Scientist: The target is a rhodanese-like domain-containing protein from Verrucomicrobiales: MKIIALLLSPLLVTLPVKAEPGKTKTGAIVHLNAREAAQLLIDKDEKKRPLIIDIRTSAEFREGHLEGARQIDFLEDDFSAKIRKLDRTRAYLIHCRSGGRSSHSLALWKKLGFKKVYHLDGGILAWEKARQPVIISKPR

The starting binder is a nanobody, numbered sequentially along its chain: EVQLVESGGGLVQTGDSLRLSCAASGSVSDFYLYAWFRQAPGKQRELVARVYSPEFIKYADFAKVRFTISRDTAKQTVYLQMSSLRPEDTAVYYCAVREDFVKYWGQGTQVTVSS

Modelled complex:
Amino acid sequence: MKIIALLLSPLLVTLPVKAEPGKTKTGAIVHLNAREAAQLLIDKDEKKRPLIIDIRTSAEFREGHLEGARQIDFLEDDFSAKIRKLDRTRAYLIHCRSGGRSSHSLALWKKLGFKKVYHLDGGILAWEKARQPVIISKPR
Amino acid sequence: EVQLVESGGGLVQTGDSLRLSCAASGSVSDFYLYAWFRQAPGKQRELVARVYSPEFIKYADFAKVRFTISRDTAKQTVYLQMSSLRPEDTAVYYCAVREDFVKYWGQGTQVTVSS
């Protein structure tokens, strides 16, 4: 009665394979929580760091935003034109206030064939709730 | 096929009120940004108001006080309540909606304000 040889089998068998079968998002979009996004933004390899696109209004952006974020207003008529001008081979982290606007934008990012797009779930509200830093822009 | 049907335009006098309506139909996905534009003869089409949600409404400067945009999500309908109308508000008013990166336009409804 020596089944002890199988004690390592659960660790080897289950390590990556079936634990997350729902993780079959082979498209451009990867959803992150605030902690995961923060870790990604400080990756030692600067080439792996996504560019941050904040799709909130200019007024929202001025009240506080992620450091290094570029603002492109989802609600403006030129939103899709501005997204089309981005380098589609770069990785982007996109967010809005709570995730609503950024979720509505996902079809455009997919349609345009972006290589990698990270979605910050819960937007800047979740970012702040996780006590991640924001920069407050000076008034103009 | 997406269809936008404006109604509620007409001939009114200075100081009157009108309520414009636009019903959207035929979408395979949600419309999430509704707007009203207007075009007076010989002028460029200009934004009057747009609404994403009650928290995200934008008005043109001329509309901020006298006009109110609202939407009924269940009916896929957007409204423009216009009050204290002036002759300079005379224009064709257009409904617009956005889905993804495509904007759809209505045929327009004429508003004429006489003195």

Where do they meet?

Colleague: The nanobody covers the target's loop residues F74 to D77 and its helical residues R101, H104 and L108. These structures and binding effects are model predictions, so experiments might show something different.

Scientist: The first variant changes the nanobody's Y to A at position 32, in CDR1, and R to I at position 50, in CDR2. What happens?

Colleague: Y32 lies against target F74 and H104. R50 touches target L75, hydrogen-bonds to its backbone and forms a salt bridge with E76. The pair is predicted to be very harmful, leaving no reliable placement. Losing either the ring or the charged group could be responsible.

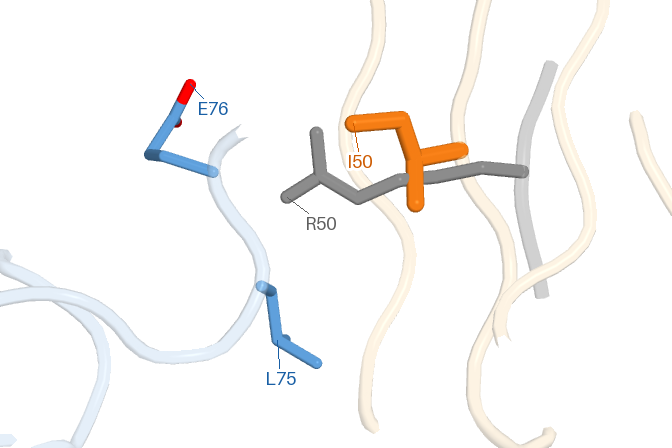
R to I at position 50 near target L75 and E76, with the old side chain gray, the new one orange and target residues blue. These views use one predicted model apiece and draw its polar contacts as dashes; the description keeps to bonds found in a majority of the models.

Scientist: What about F to D at position 56 and K to N at position 58, in CDR2?

Colleague: F56 contacts target T57, E60, L75 and R101, while K58 pairs with E76. This is predicted to be harmless, though no improvement, so the start remains the best design so far. D56 forms a salt bridge with target R101 but sits near the like-charged E60, and N58 only grazes the target. Salt bridges also appear from binder R50 to target D73 and binder D100 to target K111. Gains and losses may cancel.

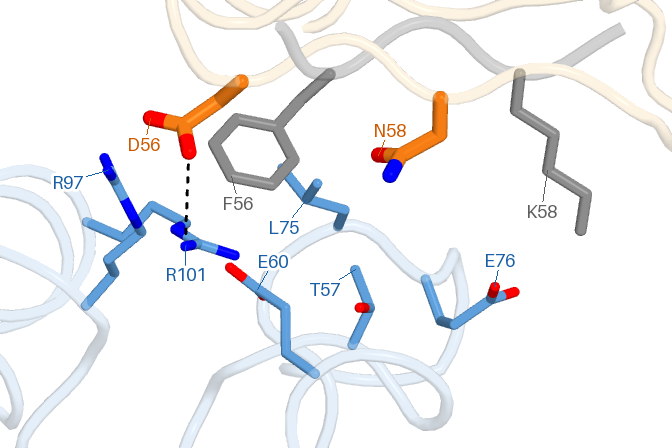
F to D at position 56 and K to N at position 58, with target E60, E76 and R101.

Scientist: And L to R at position 33, in CDR1, with F to Y at position 101, in CDR3?

Colleague: L33 just brushes target L75, and F101 rests on target L108. Together the mutations are predicted to be strongly harmful. The binding arrangement becomes uncertain, so contacts cannot say why.

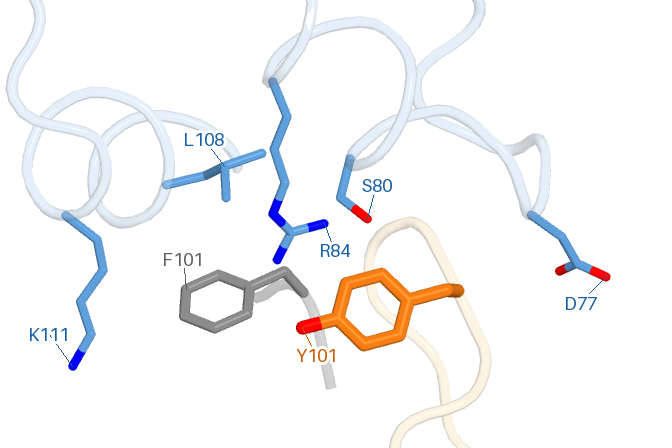
F to Y at position 101, overlaid on the earlier pose, near target L108 and K111.

Scientist: Suppose R goes to H at position 50 and R to V at position 98, in CDR3?

Colleague: R50 holds target L75 and E76, and R98 hydrogen-bonds to the backbone of F74 and E76. The change is predicted to be very harmful, with no dependable docking. Shorter side chains probably cannot reach that acidic loop as arginine does.

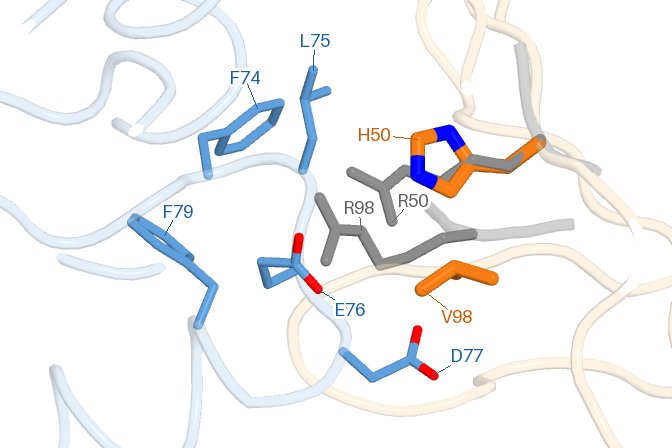
R to H at position 50 and R to V at position 98, overlaid on the earlier pose, with target F74, L75 and E76.

Scientist: How about Y to W at position 52, in CDR2, and R to Y at position 98?

Colleague: Y52 nestles among target L75, R101 and H104, hydrogen-bonding to H104 and the R101 backbone. R98 binds the loop backbone. This too is predicted to be severely harmful, and the complex is unresolved. Tryptophan lacks tyrosine's hydroxyl, but losing R98 could matter as much.

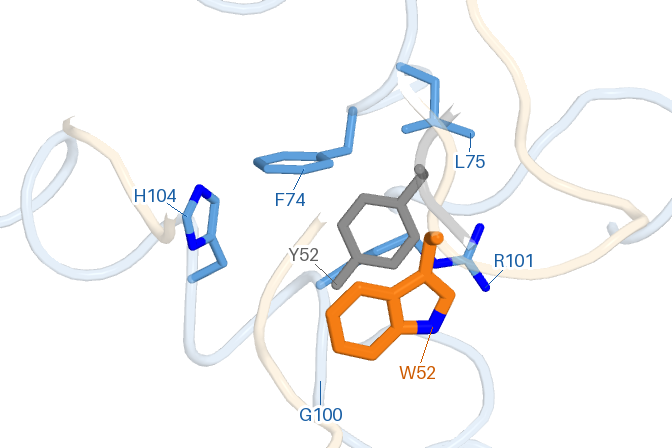
Y to W at position 52, with target L75, R101 and H104.

Scientist: Then L to A at position 33 and F to W at position 56?

Colleague: Both original residues touch target L75, L33 only lightly, and F56 also meets T57, E60 and R101. The variant is predicted to be very harmful and has no trustworthy placement. The larger ring might crowd the site, though alanine could also be responsible.

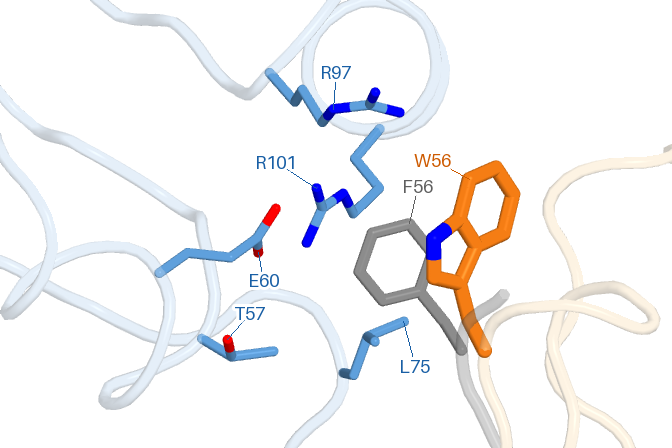
F to W at position 56, overlaid on the earlier pose, with target T57, E60, L75 and R101.

Scientist: What of Y to T at position 52 and F to Y at position 56?

Colleague: The original rings both lie against target L75 and R101. Replacing them is predicted to be highly harmful, with the binding geometry left uncertain. Threonine keeps a hydroxyl, but probably holds it too close to the backbone to replace tyrosine's.

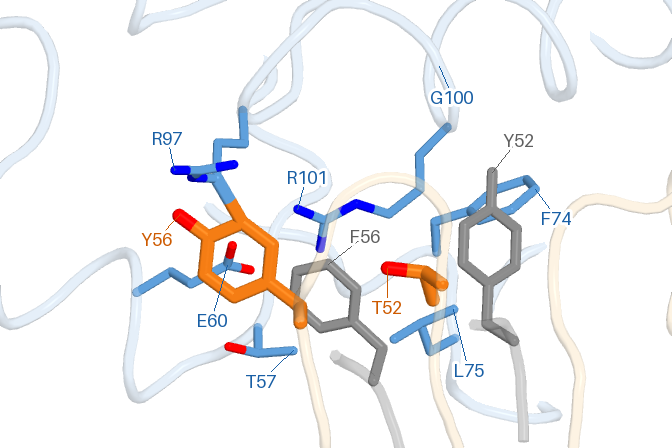
Y to T at position 52 and F to Y at position 56, with target E60, L75 and R101.

Scientist: And Y to L at position 52 with R to T at position 98?

Colleague: Y52 hydrogen-bonds to the target's helix and R98 to its loop. Again the combination is predicted to be very harmful, and no clear complex emerges. It may weaken both attachments at once.

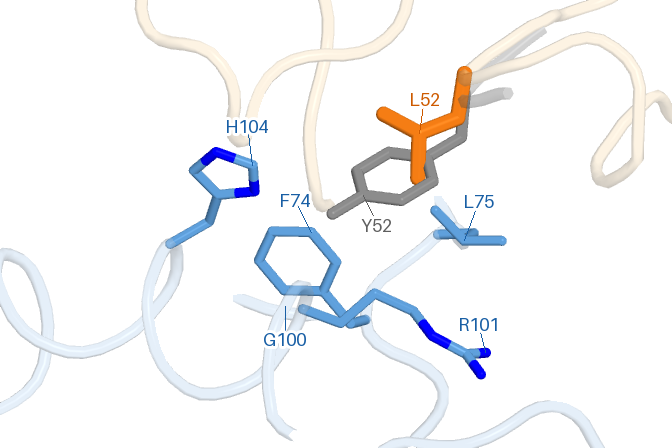
Y to L at position 52, overlaid on the earlier pose, with target L75, R101 and H104.

Scientist: What does F to G at position 56 do alongside F to W at position 101?

Colleague: F56 spans target T57, E60, L75 and R101, while F101 touches L108. These mutations are predicted to be harmful, though less drastically. W101 contacts target A107, L108 and K111, but G56 only skims L75. The packing lost at 56 may outweigh any gain.

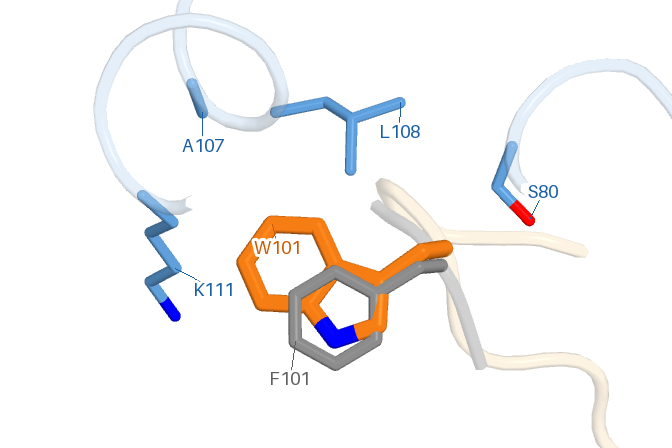
F to W at position 101, with the old binder overlaid on the new pose, near target A107, L108 and K111.

Scientist: How about F to L at position 56 and F to Y at position 101?

Colleague: These are the same rings, one over target L75 and R101, the other on L108. The pair is predicted to be helpful and becomes the best design so far. L56 keeps L75 and R101 while leaving T57 and E60, and Y101 adds target K111 to L108. Leucine may fit the nonpolar patch more neatly, and tyrosine may suit lysine's long chain, but the credit is inseparable. Since Y101 is tolerated here, R33 looks the likelier problem in its earlier pairing.

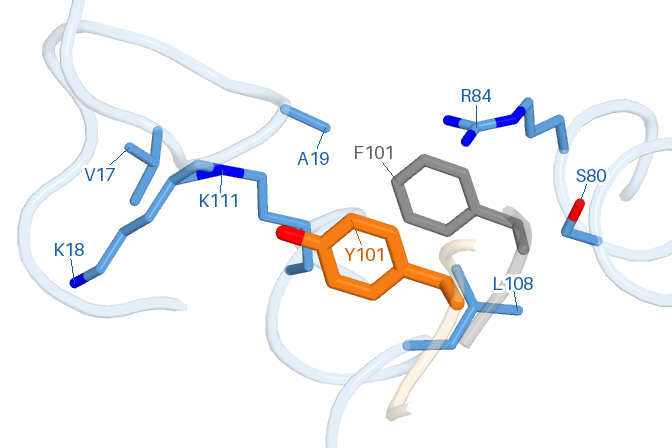
F to Y at position 101, with target L108 and K111.

Scientist: From that design, what about Y to L at position 52 and L to P at position 56?

Colleague: Both current residues contact target L75 and R101, and Y52 also bonds to H104. The result is predicted to be very harmful. L52 keeps some packing but no hydrogen bonds, and P56 has no stable contact. The nanobody shifts, and its R50 and K58 lose their salt bridges to target E76, suggesting that this CDR2 segment helps position the rest.

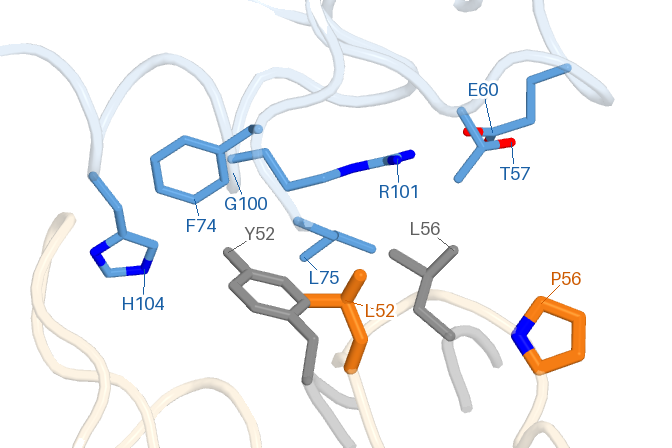
Y to L at position 52 and L to P at position 56, with target L75, R101 and H104.

Scientist: And Y to N at position 52 with D to Y at position 100, in CDR3?

Colleague: Y52 bonds to target R101 and H104, whereas D100 hardly reaches A107. This variant is predicted to be severely harmful, without a credible placement. Asparagine may be too short to replace the ring, or tyrosine too bulky at 100.

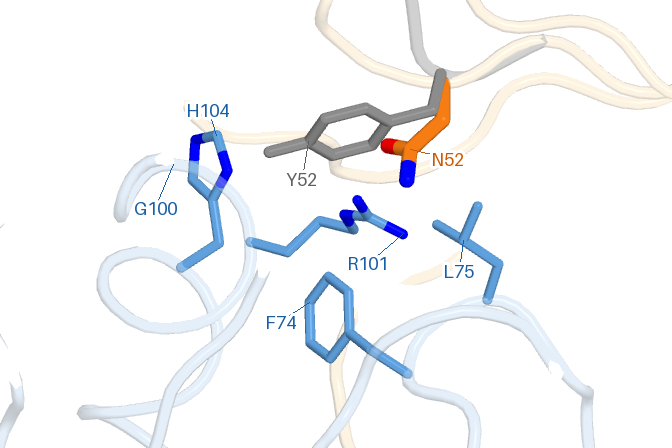
Y to N at position 52, overlaid on the earlier pose, with target L75, R101 and H104.

Scientist: What about L to V at position 33 and D to S at position 100?

Colleague: L33 now rests against target L75, and D100 grazes A107. The mutations are predicted to be helpful, and both carry forward in the best design so far. S100 hydrogen-bonds to the backbone of target H104, S105 and L108. V33 only brushes L75, and binder Y32 loses target F74. A small, neutral hydroxyl plausibly suits backbone carbonyls better than an acid does, although serine is not tested alone.

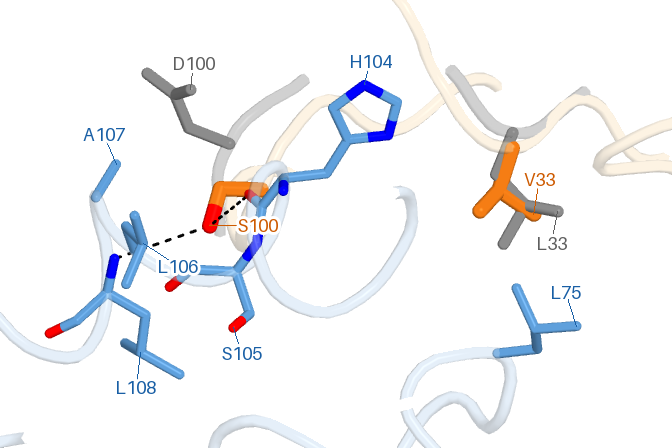
L to V at position 33 and D to S at position 100, with target L75, H104, S105 and L108.

Scientist: Building on that, how do Y to T at position 32 and Y to W at position 101 fare?

Colleague: Y32 touches target H104, and Y101 now covers A107, L108 and K111. The exchange is predicted to be very harmful. Both replacements keep those partners, but binder S100 loses its bond to target S105. The contacts hardly explain so large a drop.

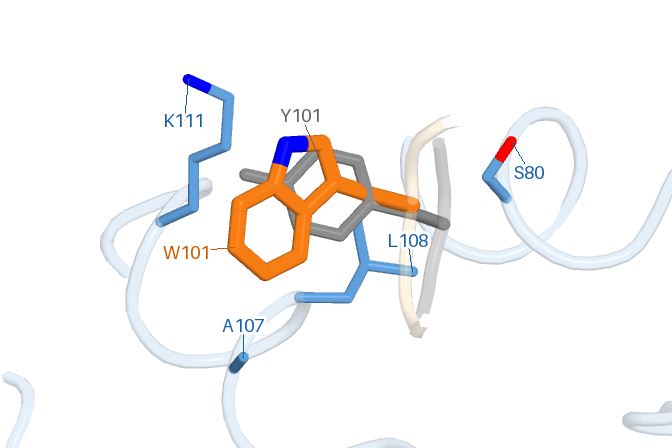
Y to W at position 101, with target A107, L108 and K111.

Scientist: And Y to I at position 32 with V to D at position 33?

Colleague: Y32 leans on target H104, and V33 skims L75. This pair is predicted to be strongly harmful. I32 touches both F74 and H104, and D33 still skims L75. However, binder R50 trades target E76 for D77, and S100 loses its bonds to H104 and S105. An acid near the target's acidic loop may unsettle the interface.

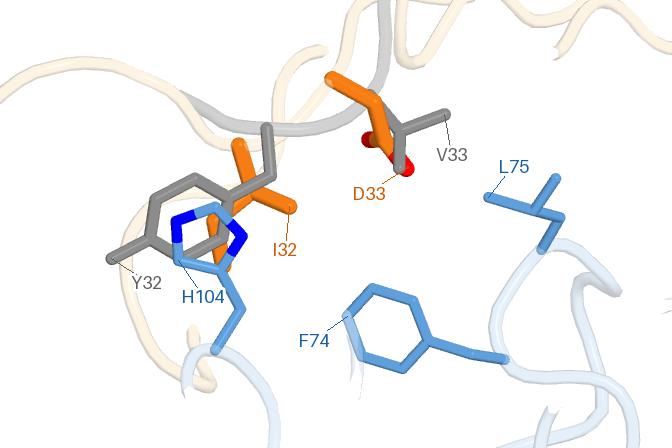
Y to I at position 32 and V to D at position 33, with target F74, L75 and H104.

Scientist: What if Y to I at position 32 comes with Y to Q at position 101?

Colleague: The tyrosines contact target H104 and the A107, L108 and K111 patch, respectively. Their replacement is predicted to be very harmful. I32 again adds F74, but Q101 keeps only L108. Binder Y52 loses its bond to the target R101 backbone, and S100 those to S105 and L108. The rings may brace neighboring hydrogen bonds.

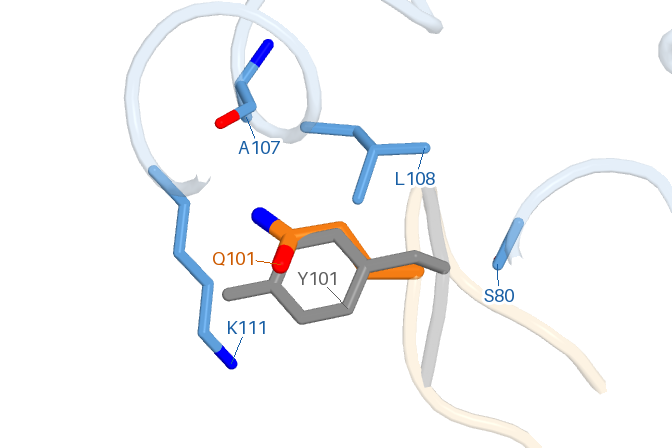
Y to Q at position 101, with target A107, L108 and K111.

Scientist: Which design is best overall?

Colleague: The one carrying V33, L56, S100 and Y101, which has a confidently modelled interface and is predicted to be far better than the start: EVQLVESGGGLVQTGDSLRLSCAASGSVSDFYVYAWFRQAPGKQRELVARVYSPELIKYADFAKVRFTISRDTAKQTVYLQMSSLRPEDTAVYYCAVRESYVKYWGQGTQVTVSS

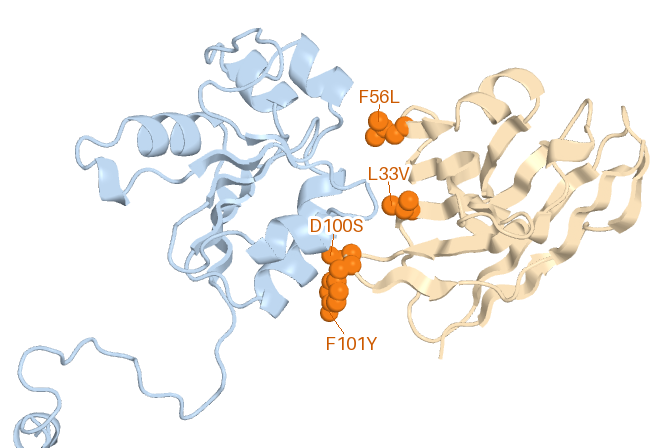
The final complex, with the target pale blue, the binder pale orange and side chains that differ from the start as orange spheres.

Scientist: So what does this target want from a binder?

Colleague: The predictions favor positive side chains facing the target's acidic loop: R50 at E76, R98 at the F74 backbone and K103 at D77. K58 also pairs with E76 but seems more replaceable. Against the target's helix, they favor Y52 bonding to R101 and H104, Y32 on H104, a small hydroxyl at 100 and tyrosine at 101 over L108 and K111. Moderate nonpolar side chains suit positions 33 and 56, beside target L75.

They disfavor replacing Y32, R50, Y52 or R98, putting a charge at 33, and using glycine, proline or a larger ring at 56. Because mutations always come in pairs, each of these preferences remains an inference.